# Side-chain swaps in a minibinder against a Bradyrhizobium globin

The target was a globin from Bradyrhizobium archetypum.

Target sequence: MTASSNPIERSFELAAERCTDLTPLVYRRLFDMHPEARTMFRTEGSELVRGSMLALAIDALLDLAGERSGHFRLIGSEVYSHDAYGTPRKLFVAFFGIIAQTLRDVIEPDWSDDIDAAWRKLLGDIESLIAAQ

Starting binder sequence: GKEKEKAIEIIEEILELLEDAIEELEELKEEYEDNERVLDQVNFFIRFAKRLMENVKKKLSPDTSLKKLRAIYEEIRDTVERYFKIIKQIINQ

Computed backbone of the complex, before any changes:
């Protein structure tokens, strides 16, 4: 019978086969594209904090792409937390796009058309969710 | 040795800081059980703290330098303080 894994889950599964830890790749890309984000994290101790935050973001993405059982509400809480301390919502939205870009780079050439379409839809859903906060 | 014993002590202090934060957050859930915004934020911080404890246990060891361990402790302490300030802001709205 067919596997039930959706394209978002498949992209993370493929990345896990190729990369031990996405955290440095995601945050390097974030800081390269948005240097202002560096002021939001300490550089020397912050890998653990960054990794923990990325894990929560991935949990929310997988839930939003799947059953929407409640973990996606973490996105709203992260928006509120960042708004309270001045992080622009556009930078927060960009973070999820940077995750997608990082996965694409890691799993090339296996970034299929259905993975691409699913990620475009998911990022649109996230932008709508953040705008509704 | 002495340096490794101090490293272990700092790692344990980091974990205790996070465990204490989670306990305090669980108490807030009971106190504000009818406030969905507080509960959502508290649950977010609890999940974050638990993920951070997992990473501390996985990635820090007695071989980690004391300078790095102290920097990590201060960053985590500051992060916990920031999250409690956010919750207090929600409560005061």
């Amino acid at each position: 019978m067919t596997a039930s894994s959706n394209p978002i889950e498949r992209s993370f599964e493929l990345a896990a086969e190729r990369c031990t830890d996405l955290t440095p790749l995601v945050y390097r890309r974030l800081f390269d594209m948005h240097p202002e984000a560096r002021t939001m994290f300490r550089t020397e101790g912050s890998e653990l904090v960054r990794g923990s935050m990325l894990a929560l973001a991935i949990d929310a993405l997988l839930d939003l792409a799947g059953e929407r059982s409640g973990h996606f509400r973490l996105i709203g809480s992260e928006v509120y937390s960042h708004d309270a301390y001045g992080t622009p919502r556009k930078l927060f939205v960009a973070f999820f796009g940077i995750i997608a870009q990082t996965l694409r780079d890691v799993i090339e050439p296996d970034w299929s058309d259905d993975i691409d379409a699913a990620w475009r839809k998911l990022l649109g859903d996230i932008e709508s969710l953040i705008a509704a906060q | 040795g002495k340096e490794k014993e101090k490293a272990i002590e700092i790692i344990e202090e980091i974990l205790e800081l996070l465990e204490d934060a989670i306990e305090e957050l669980e108490e807030l859930k009971e106190e504000y059980e009818d406030n969905e915004r507080v509960l959502d934020q508290v649950n977010f911080f609890i999940r974050f703290a638990k993920r951070l404890m997992e990473n501390v246990k996985k990635k820090l060891s007695p071989d980690t330098s004391l300078k790095k361990l102290r920097a990590i402790y201060e960053e985590i302490r500051d992060t916990v303080e920031r999250y409690f300030k956010i919750i207090k802001q929600i409560i005061n709205q």

All complexes described here were computer models, and the binding outcomes were predicted from them, not measured.

## Trial 1: Glu36Tyr/Phe44Asn/Glu75Phe

With Glu36Tyr/Phe44Asn/Glu75Phe, predicted affinity decreased sharply, and the starting design was kept. On the binder's second helix, Glu36 had formed a salt bridge with target Arg73, and Phe44 had rested against target Leu56, Leu74, Ser77 and Glu78. On its third helix, Glu75 had hydrogen-bonded to the backbone of target Ser46.

The variant could not be placed reliably on the target, so its contacts were unknown. Removing the acidic groups or putting a small polar amide beside the target leucines could each have been costly, but their effects could not be separated.

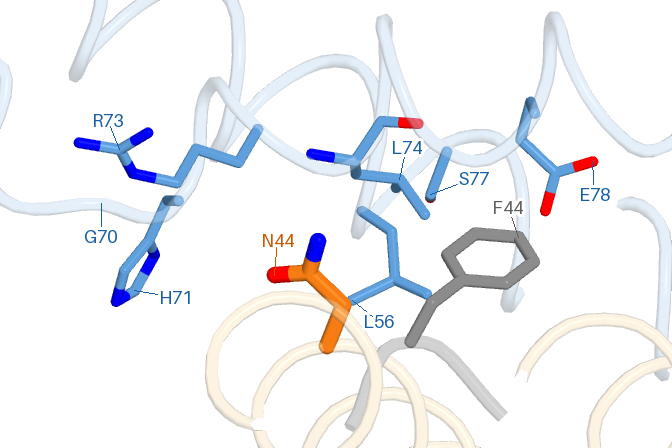
Binder swap Phe44Asn, with the old side chain in gray, the new one in orange, and target residues including Leu56, Leu74, Ser77 and Glu78 in blue. These views use one predicted model apiece and draw its polar contacts as dashes; some don't hold up in repeat predictions, and the text doesn't count them.

## Trial 2: Lys68Glu/Ile86Leu

Lys68Glu/Ile86Leu left the modelled interaction about as strong as before and was not adopted. Both positions lay on the binder's third helix, where residue 68 had no lasting contact with the target with either charge. Binder Ile86 had touched target Tyr80, Ser81 and Tyr85, and leucine kept all but Tyr80. The similar size and hydrophobicity of the two side chains probably made the exchange easy to accommodate.

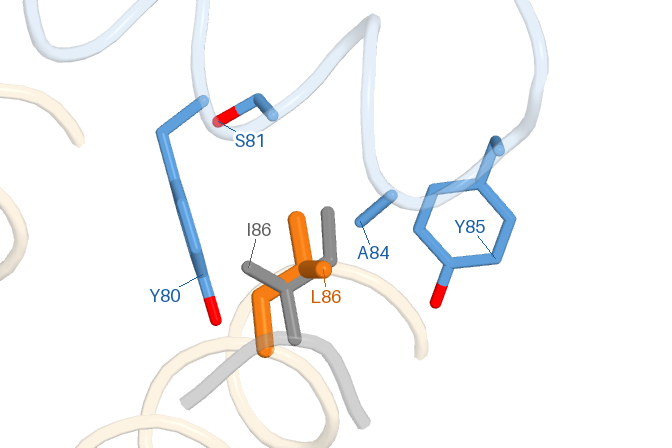
Binder swap Ile86Leu beside target Tyr80, Ser81, Ala84 and Tyr85.

## Trial 3: Asp78Trp/Tyr83Val

Asp78Trp/Tyr83Val was far inferior to the starting design by the score and was discarded. On the binder's third helix, Asp78 had only grazed target Arg42, as Tyr83 had target Met53, and the variant gave no trustworthy bound arrangement.

Such light contacts did not explain so large a loss. Tryptophan may have been too bulky, or trading tyrosine for a small, beta-branched valine may have disturbed the binder's own packing.

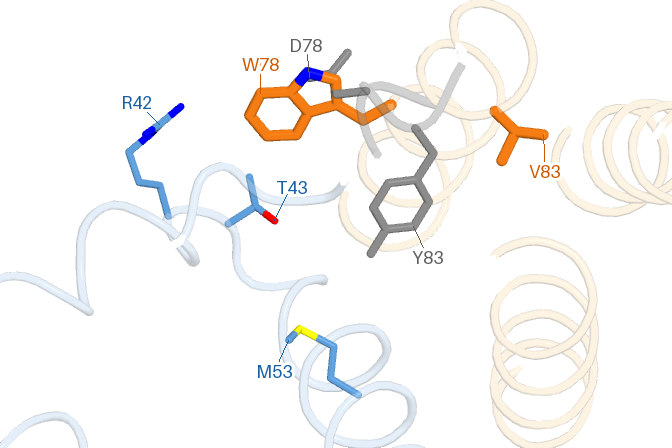
Binder swaps Asp78Trp/Tyr83Val with target Arg42, Thr43 and Met53.

## Trial 4: Leu52Met

Predicted affinity was essentially unchanged by Leu52Met, so the starting design stayed. Leu52, on the binder's second helix, had lain against target Leu48, Val49 and Ser52. Methionine kept the contact with Leu48 and a backbone hydrogen bond to Ser52.

Around it, binder Asn55 and Val56 gained contact with target Leu48 while binder Lys59 and Ile72 lost it, and binder Gln41 lost its hydrogen bond to the backbone of target Ser77. These gains and losses may have roughly cancelled.

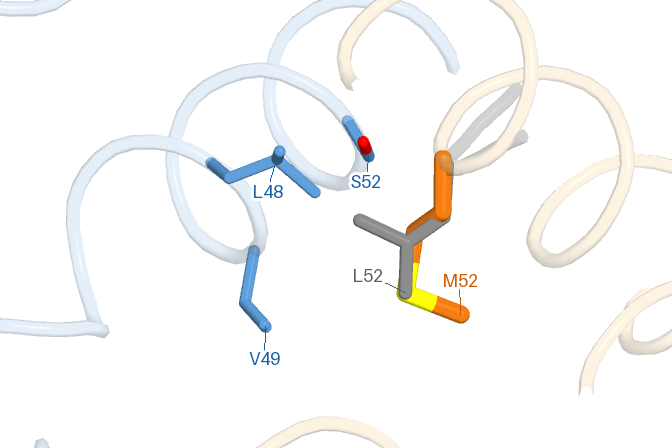
Binder swap Leu52Met near target Leu48, Val49 and Ser52.

## Trial 5: Glu75Gln

The modelled interaction got weaker with Glu75Gln, and the swap was dropped. Like the binder's original glutamate, glutamine hydrogen-bonded to the backbone of target Ser46 and touched target Ser46 and Val49, but it no longer reached target Gly45.

Glutamine has nearly the shape of glutamate without the charge, so this lone swap suggested that the charge mattered. A carboxylate generally accepts hydrogen bonds more strongly than an amide does, which could suit this stretch of target backbone.

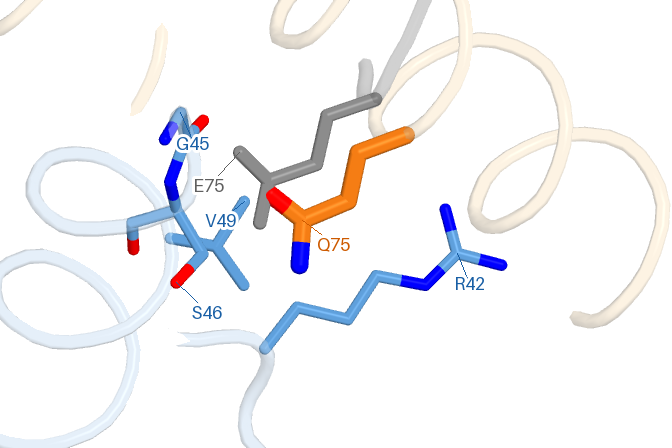
Binder swap Glu75Gln with target Arg42, Gly45, Ser46 and Val49.

## Trial 6: Asp78Pro

Asp78Pro came out level with the starting design by the score and was not retained. Binder Asp78 had made only glancing contact with target Arg42, and proline made no consistent contact. Proline often disrupts helices, so its tolerance here was notable. The result suggested that losing the aspartate was not, by itself, what caused the drop in trial 3.

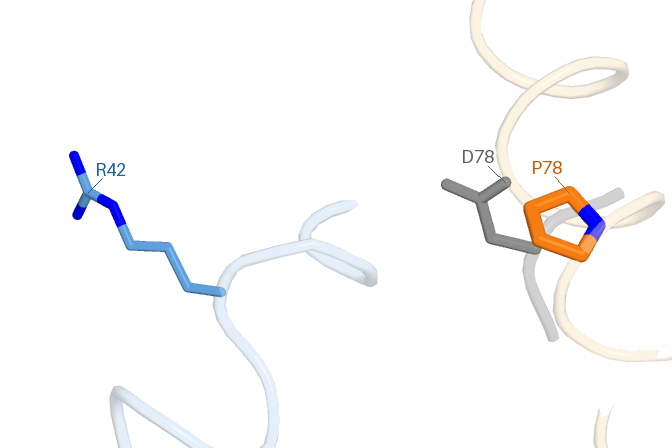
Binder swap Asp78Pro near target Arg42.

## Trial 7: Arg51His/Lys68Glu/Arg82Phe

Predicted affinity increased with Arg51His/Lys68Glu/Arg82Phe, which became the best design so far. On the binder's second helix, Arg51 had touched target Ser52 and Ala55 and formed a salt bridge with target Asp59. Histidine gave up the bridge, kept the packing and added a hydrogen bond to Ser52. On the third helix, Phe82 kept the old arginine's contact with target Tyr85 and also met target Arg42. Binder residue 68 still did not engage the target.

Elsewhere, binder Asn55 gained packing and a hydrogen bond with target Leu48, while binder Ile86 lost touch with target Ser81 and Tyr85. An aromatic ring plausibly suited the neighbourhood of target Arg42 better than another positive charge did, but neither that swap nor Arg51His was tested alone.

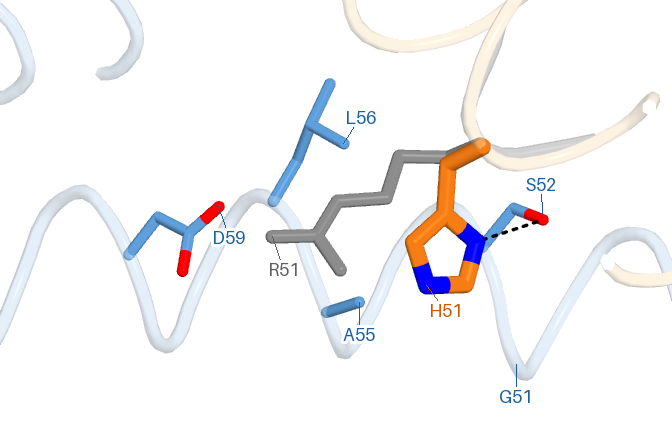
Binder swap Arg51His with target Gly51, Ser52, Ala55, Leu56 and Asp59.

## Trial 8: Val56Trp/Gln93Met

Adding Val56Trp/Gln93Met made the modelled interaction much weaker, so the trial 7 design stood. Val56, on the binder's second helix, had just brushed target Leu48, and the binder's last residue, Gln93, had hydrogen-bonded to target Tyr80.

No dependable model of the new complex emerged. Tryptophan may have overcrowded the space beside target Leu48, and methionine lacks glutamine's hydrogen-bonding amide, so either swap could have contributed.

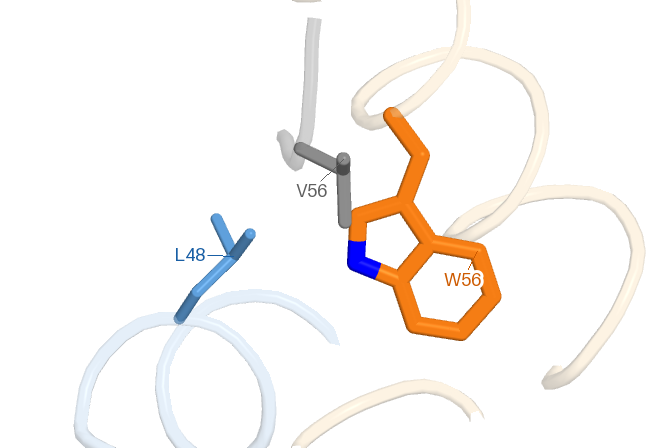
Binder swap Val56Trp beside target Leu48.

## Trial 9: Phe48Leu/Glu75Arg/Ile76Phe

Phe48Leu/Glu75Arg/Ile76Phe was inferior by the score to the best design so far and was set aside. At binder position 48, on the second helix, leucine met the same target residues as phenylalanine: Ser52, Met53 and Leu56. On the third helix, Phe76 pressed against target Leu48 and Val49, where isoleucine had hardly reached Val49. Binder Arg75 touched target Ser46 but lost glutamate's hydrogen bond to its backbone, along with the contacts to target Gly45 and Val49.

The salt bridge from binder Lys59 to target Asp21 also disappeared, as did some contacts with target Leu48. Harm from the charge reversal would agree with trial 5, though the other swaps may have shared the blame.

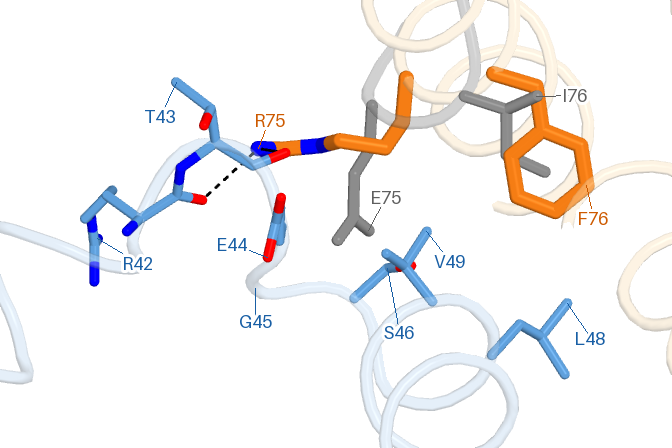
Binder swaps Glu75Arg/Ile76Phe with target residues including Gly45, Ser46, Leu48 and Val49.

## Trial 10: Leu52Met

Made this time in the trial 7 design, Leu52Met increased predicted affinity and was carried forward. Binder Leu52 had touched target Leu48, Val49 and Ser52, whereas methionine settled against Ser52 alone and made a backbone hydrogen bond to it. Binder His51 switched its hydrogen bond from target Ser52 to Asp59. Binder Val56 gained contact with target Leu48, although binder Asn55 lost its hydrogen bond there.

The same swap had been neutral in trial 4, so its value depended on the surrounding sequence. One possible reason was that methionine helped the neighbouring histidine, absent in the earlier trial, reach target Asp59.

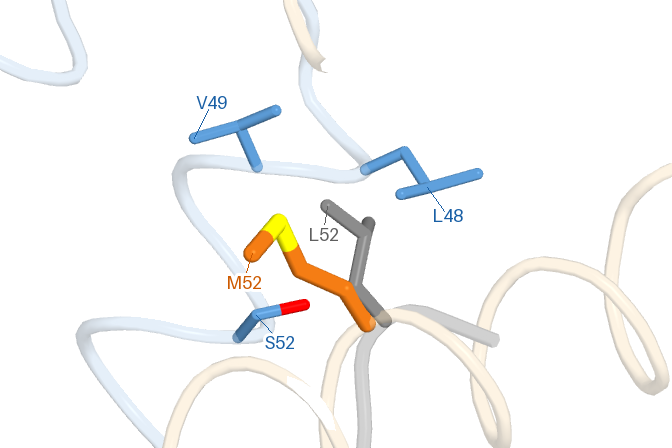
Binder swap Leu52Met with target Leu48, Val49 and Ser52.

## Trial 11: Phe44Leu/Ile90Leu

With Phe44Leu/Ile90Leu the modelled interaction got stronger, and both swaps joined the best design so far. Binder Leu44 kept phenylalanine's contacts with target Leu56, Ser77 and Glu78 but not Leu74. Late in the binder's third helix, Leu90 leaned on target Tyr80 as isoleucine had.

Binder Gln41 traded a hydrogen bond to target Ser81 for one to the backbone of Ser77 and gained contact with target Tyr80. Binder Phe82 reached target Ala84, while binder Gln93 lost its bond to target Tyr80. A smaller but still hydrophobic residue 44 may have let the helices seat better, although the credit could not be divided between the swaps.

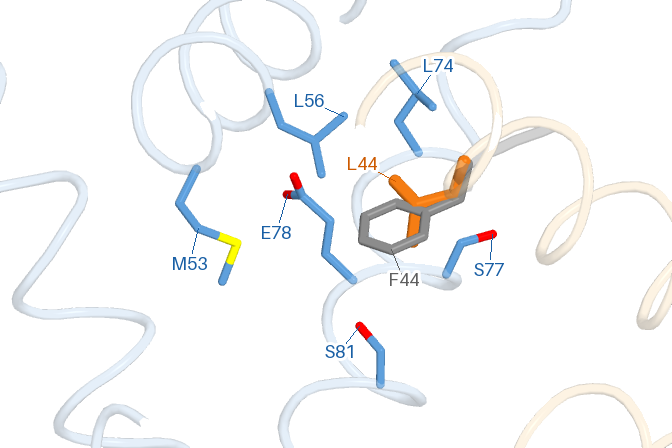
Binder swap Phe44Leu among target Met53, Leu56, Leu74, Ser77, Glu78 and Ser81.

## Trial 12: Leu44Lys/His51Leu

Leu44Lys/His51Leu brought a large decrease in predicted affinity and was rejected. Binder Lys44 kept leucine's contacts, reached target Leu74, hydrogen-bonded to target Ser77 and Ser81, and formed a salt bridge with target Glu78. Binder Leu51 stayed against target Ala55 and Leu56 but lost histidine's contact with Ser52 and its bond to Asp59. Binder Glu36, Gln41 and Arg47 also lost some packing.

New polar contacts were thus no guarantee of improvement. Stripping water from a lysine beside the target leucines may have cost more than its bonds repaid, and losing the polar partner for target Asp59 may also have hurt.

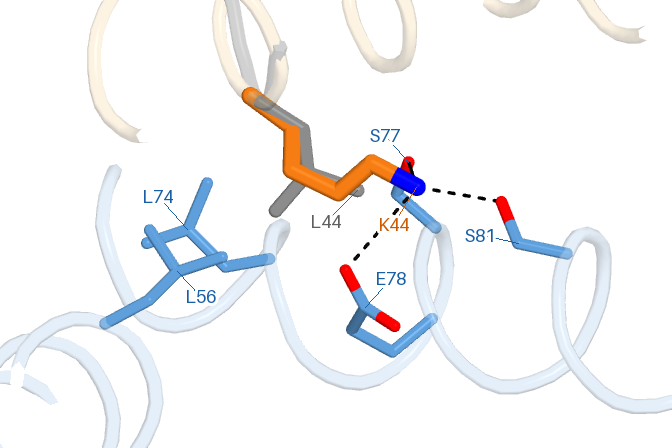
Binder swap Leu44Lys among target Leu56, Leu74, Ser77, Glu78 and Ser81.

## Trial 13: Ile86Leu

On its own, Ile86Leu was comparable by the score to the best design so far, and isoleucine stayed. Leucine preserved the contacts with target Tyr80 and Ser81 and added Ala84, while binder Arg47 lost contact with target Leu74. As in trial 2, this patch seemed to accept either hydrophobic shape.

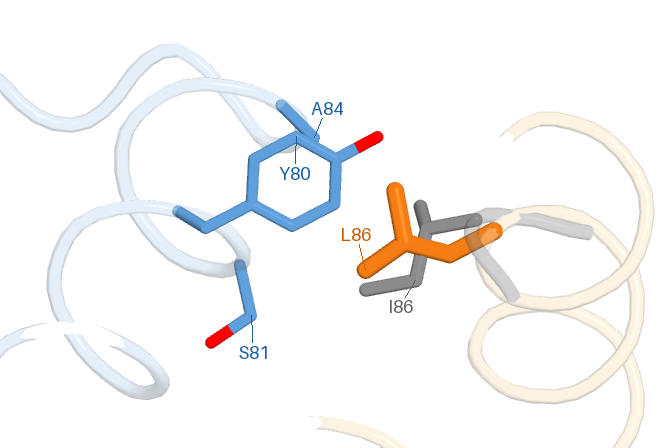
Binder swap Ile86Leu next to target Tyr80, Ser81 and Ala84.

## Trial 14: Val56Ala/Ile72Thr

Predicted affinity held steady with Val56Ala/Ile72Thr, and neither swap was kept. Shortening binder Val56 to alanine nearly removed its contact with target Leu48. Thr72, on the binder's third helix, now rested on that leucine, which isoleucine had only skimmed. Binder Met52 and Ile76 also met it, while binder Asn55 drew away. Neighbouring side chains apparently could make up for a smaller residue 56.

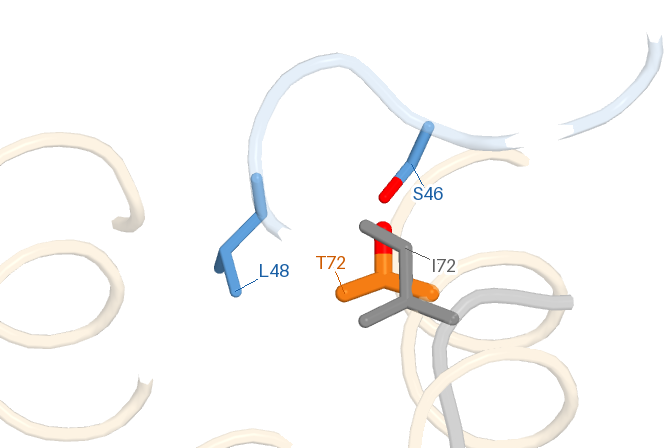
Binder swap Ile72Thr near target Ser46 and Leu48.

## Trial 15: Arg47Met

Arg47Met weakened the modelled interaction, so arginine was retained. From the binder's second helix, Arg47 had lain along target Leu56 and Leu74, formed a salt bridge with target Asp59 and hydrogen-bonded to target His71. Methionine touched all of these but made neither polar bond, and a few gains elsewhere did not compensate. Arginine probably suited this mixed surface because its hydrocarbon stem covered the leucines while its charged tip satisfied the polar groups.

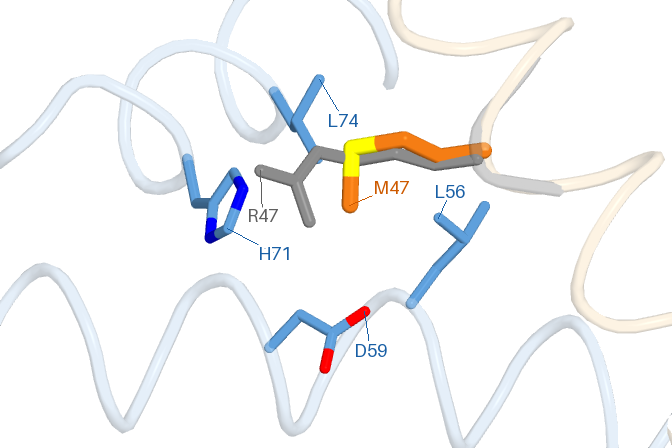
Binder swap Arg47Met with target Leu56, Asp59, His71 and Leu74.

## Trial 16: Asp63Asn

Asp63Asn made no appreciable difference to predicted affinity and was not adopted. Residue 63 sat in a binder loop and held no stable contact with the target in either form, which probably explained why its charge mattered so little. Binder Asp40 lost its packing against target Arg73 without evident cost.

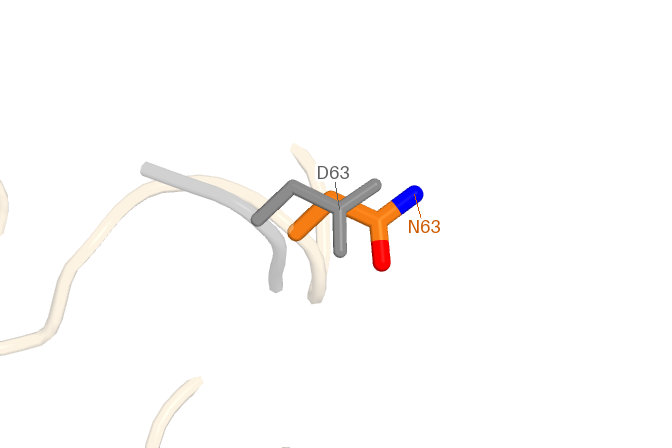
Binder swap Asp63Asn, with no target residue near enough to be drawn.

## The final design

The best design overall came from trial 11 and carried Phe44Leu/Arg51His/Leu52Met/Lys68Glu/Arg82Phe/Ile90Leu. It was far superior to the starting design by the score, and its interface was predicted with confidence.

Final binder sequence: GKEKEKAIEIIEEILELLEDAIEELEELKEEYEDNERVLDQVNLFIRFAKHMMENVKKKLSPDTSLKELRAIYEEIRDTVEFYFKIIKQLINQ

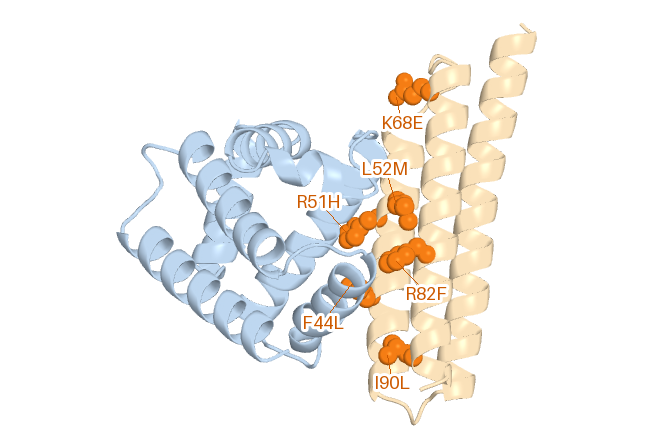
The whole final complex, with the target in pale blue, the binder in pale orange, and side chains that differ from the start as orange spheres.

## What this target wants from a binder

The predictions favored a hydrophobic centre on the binder's second helix, with Leu44 and Phe48 covering the surface around target Leu56. Beside it they favored side chains able both to pack and to make polar bonds: binder Arg47 toward target Asp59 and His71, and binder His51 toward target Asp59. Binder Met52, against target Ser52, helped only once the trial 7 swaps were present. Farther out, binder Glu36 and Asp40 paired with target Arg73, binder Lys59 with target Asp21, and binder Gln41 with target Ser77, though none of these was tested alone.

On the third helix, the models favored glutamate at binder position 75, near target Ser46. The preferred designs also placed binder Phe82 against target Arg42 and Tyr85, and medium-sized hydrophobic residues at binder positions 86 and 90 against target Tyr80. Binder positions 63 and 68 appeared to matter little.

The clearest things to avoid, each isolated by a single swap, were replacing binder Arg47 or Glu75 with an uncharged residue. Combined swaps argued more tentatively against polar or charged residues at binder position 44, leucine at 51, tryptophan at 56 or 78, and valine at 83.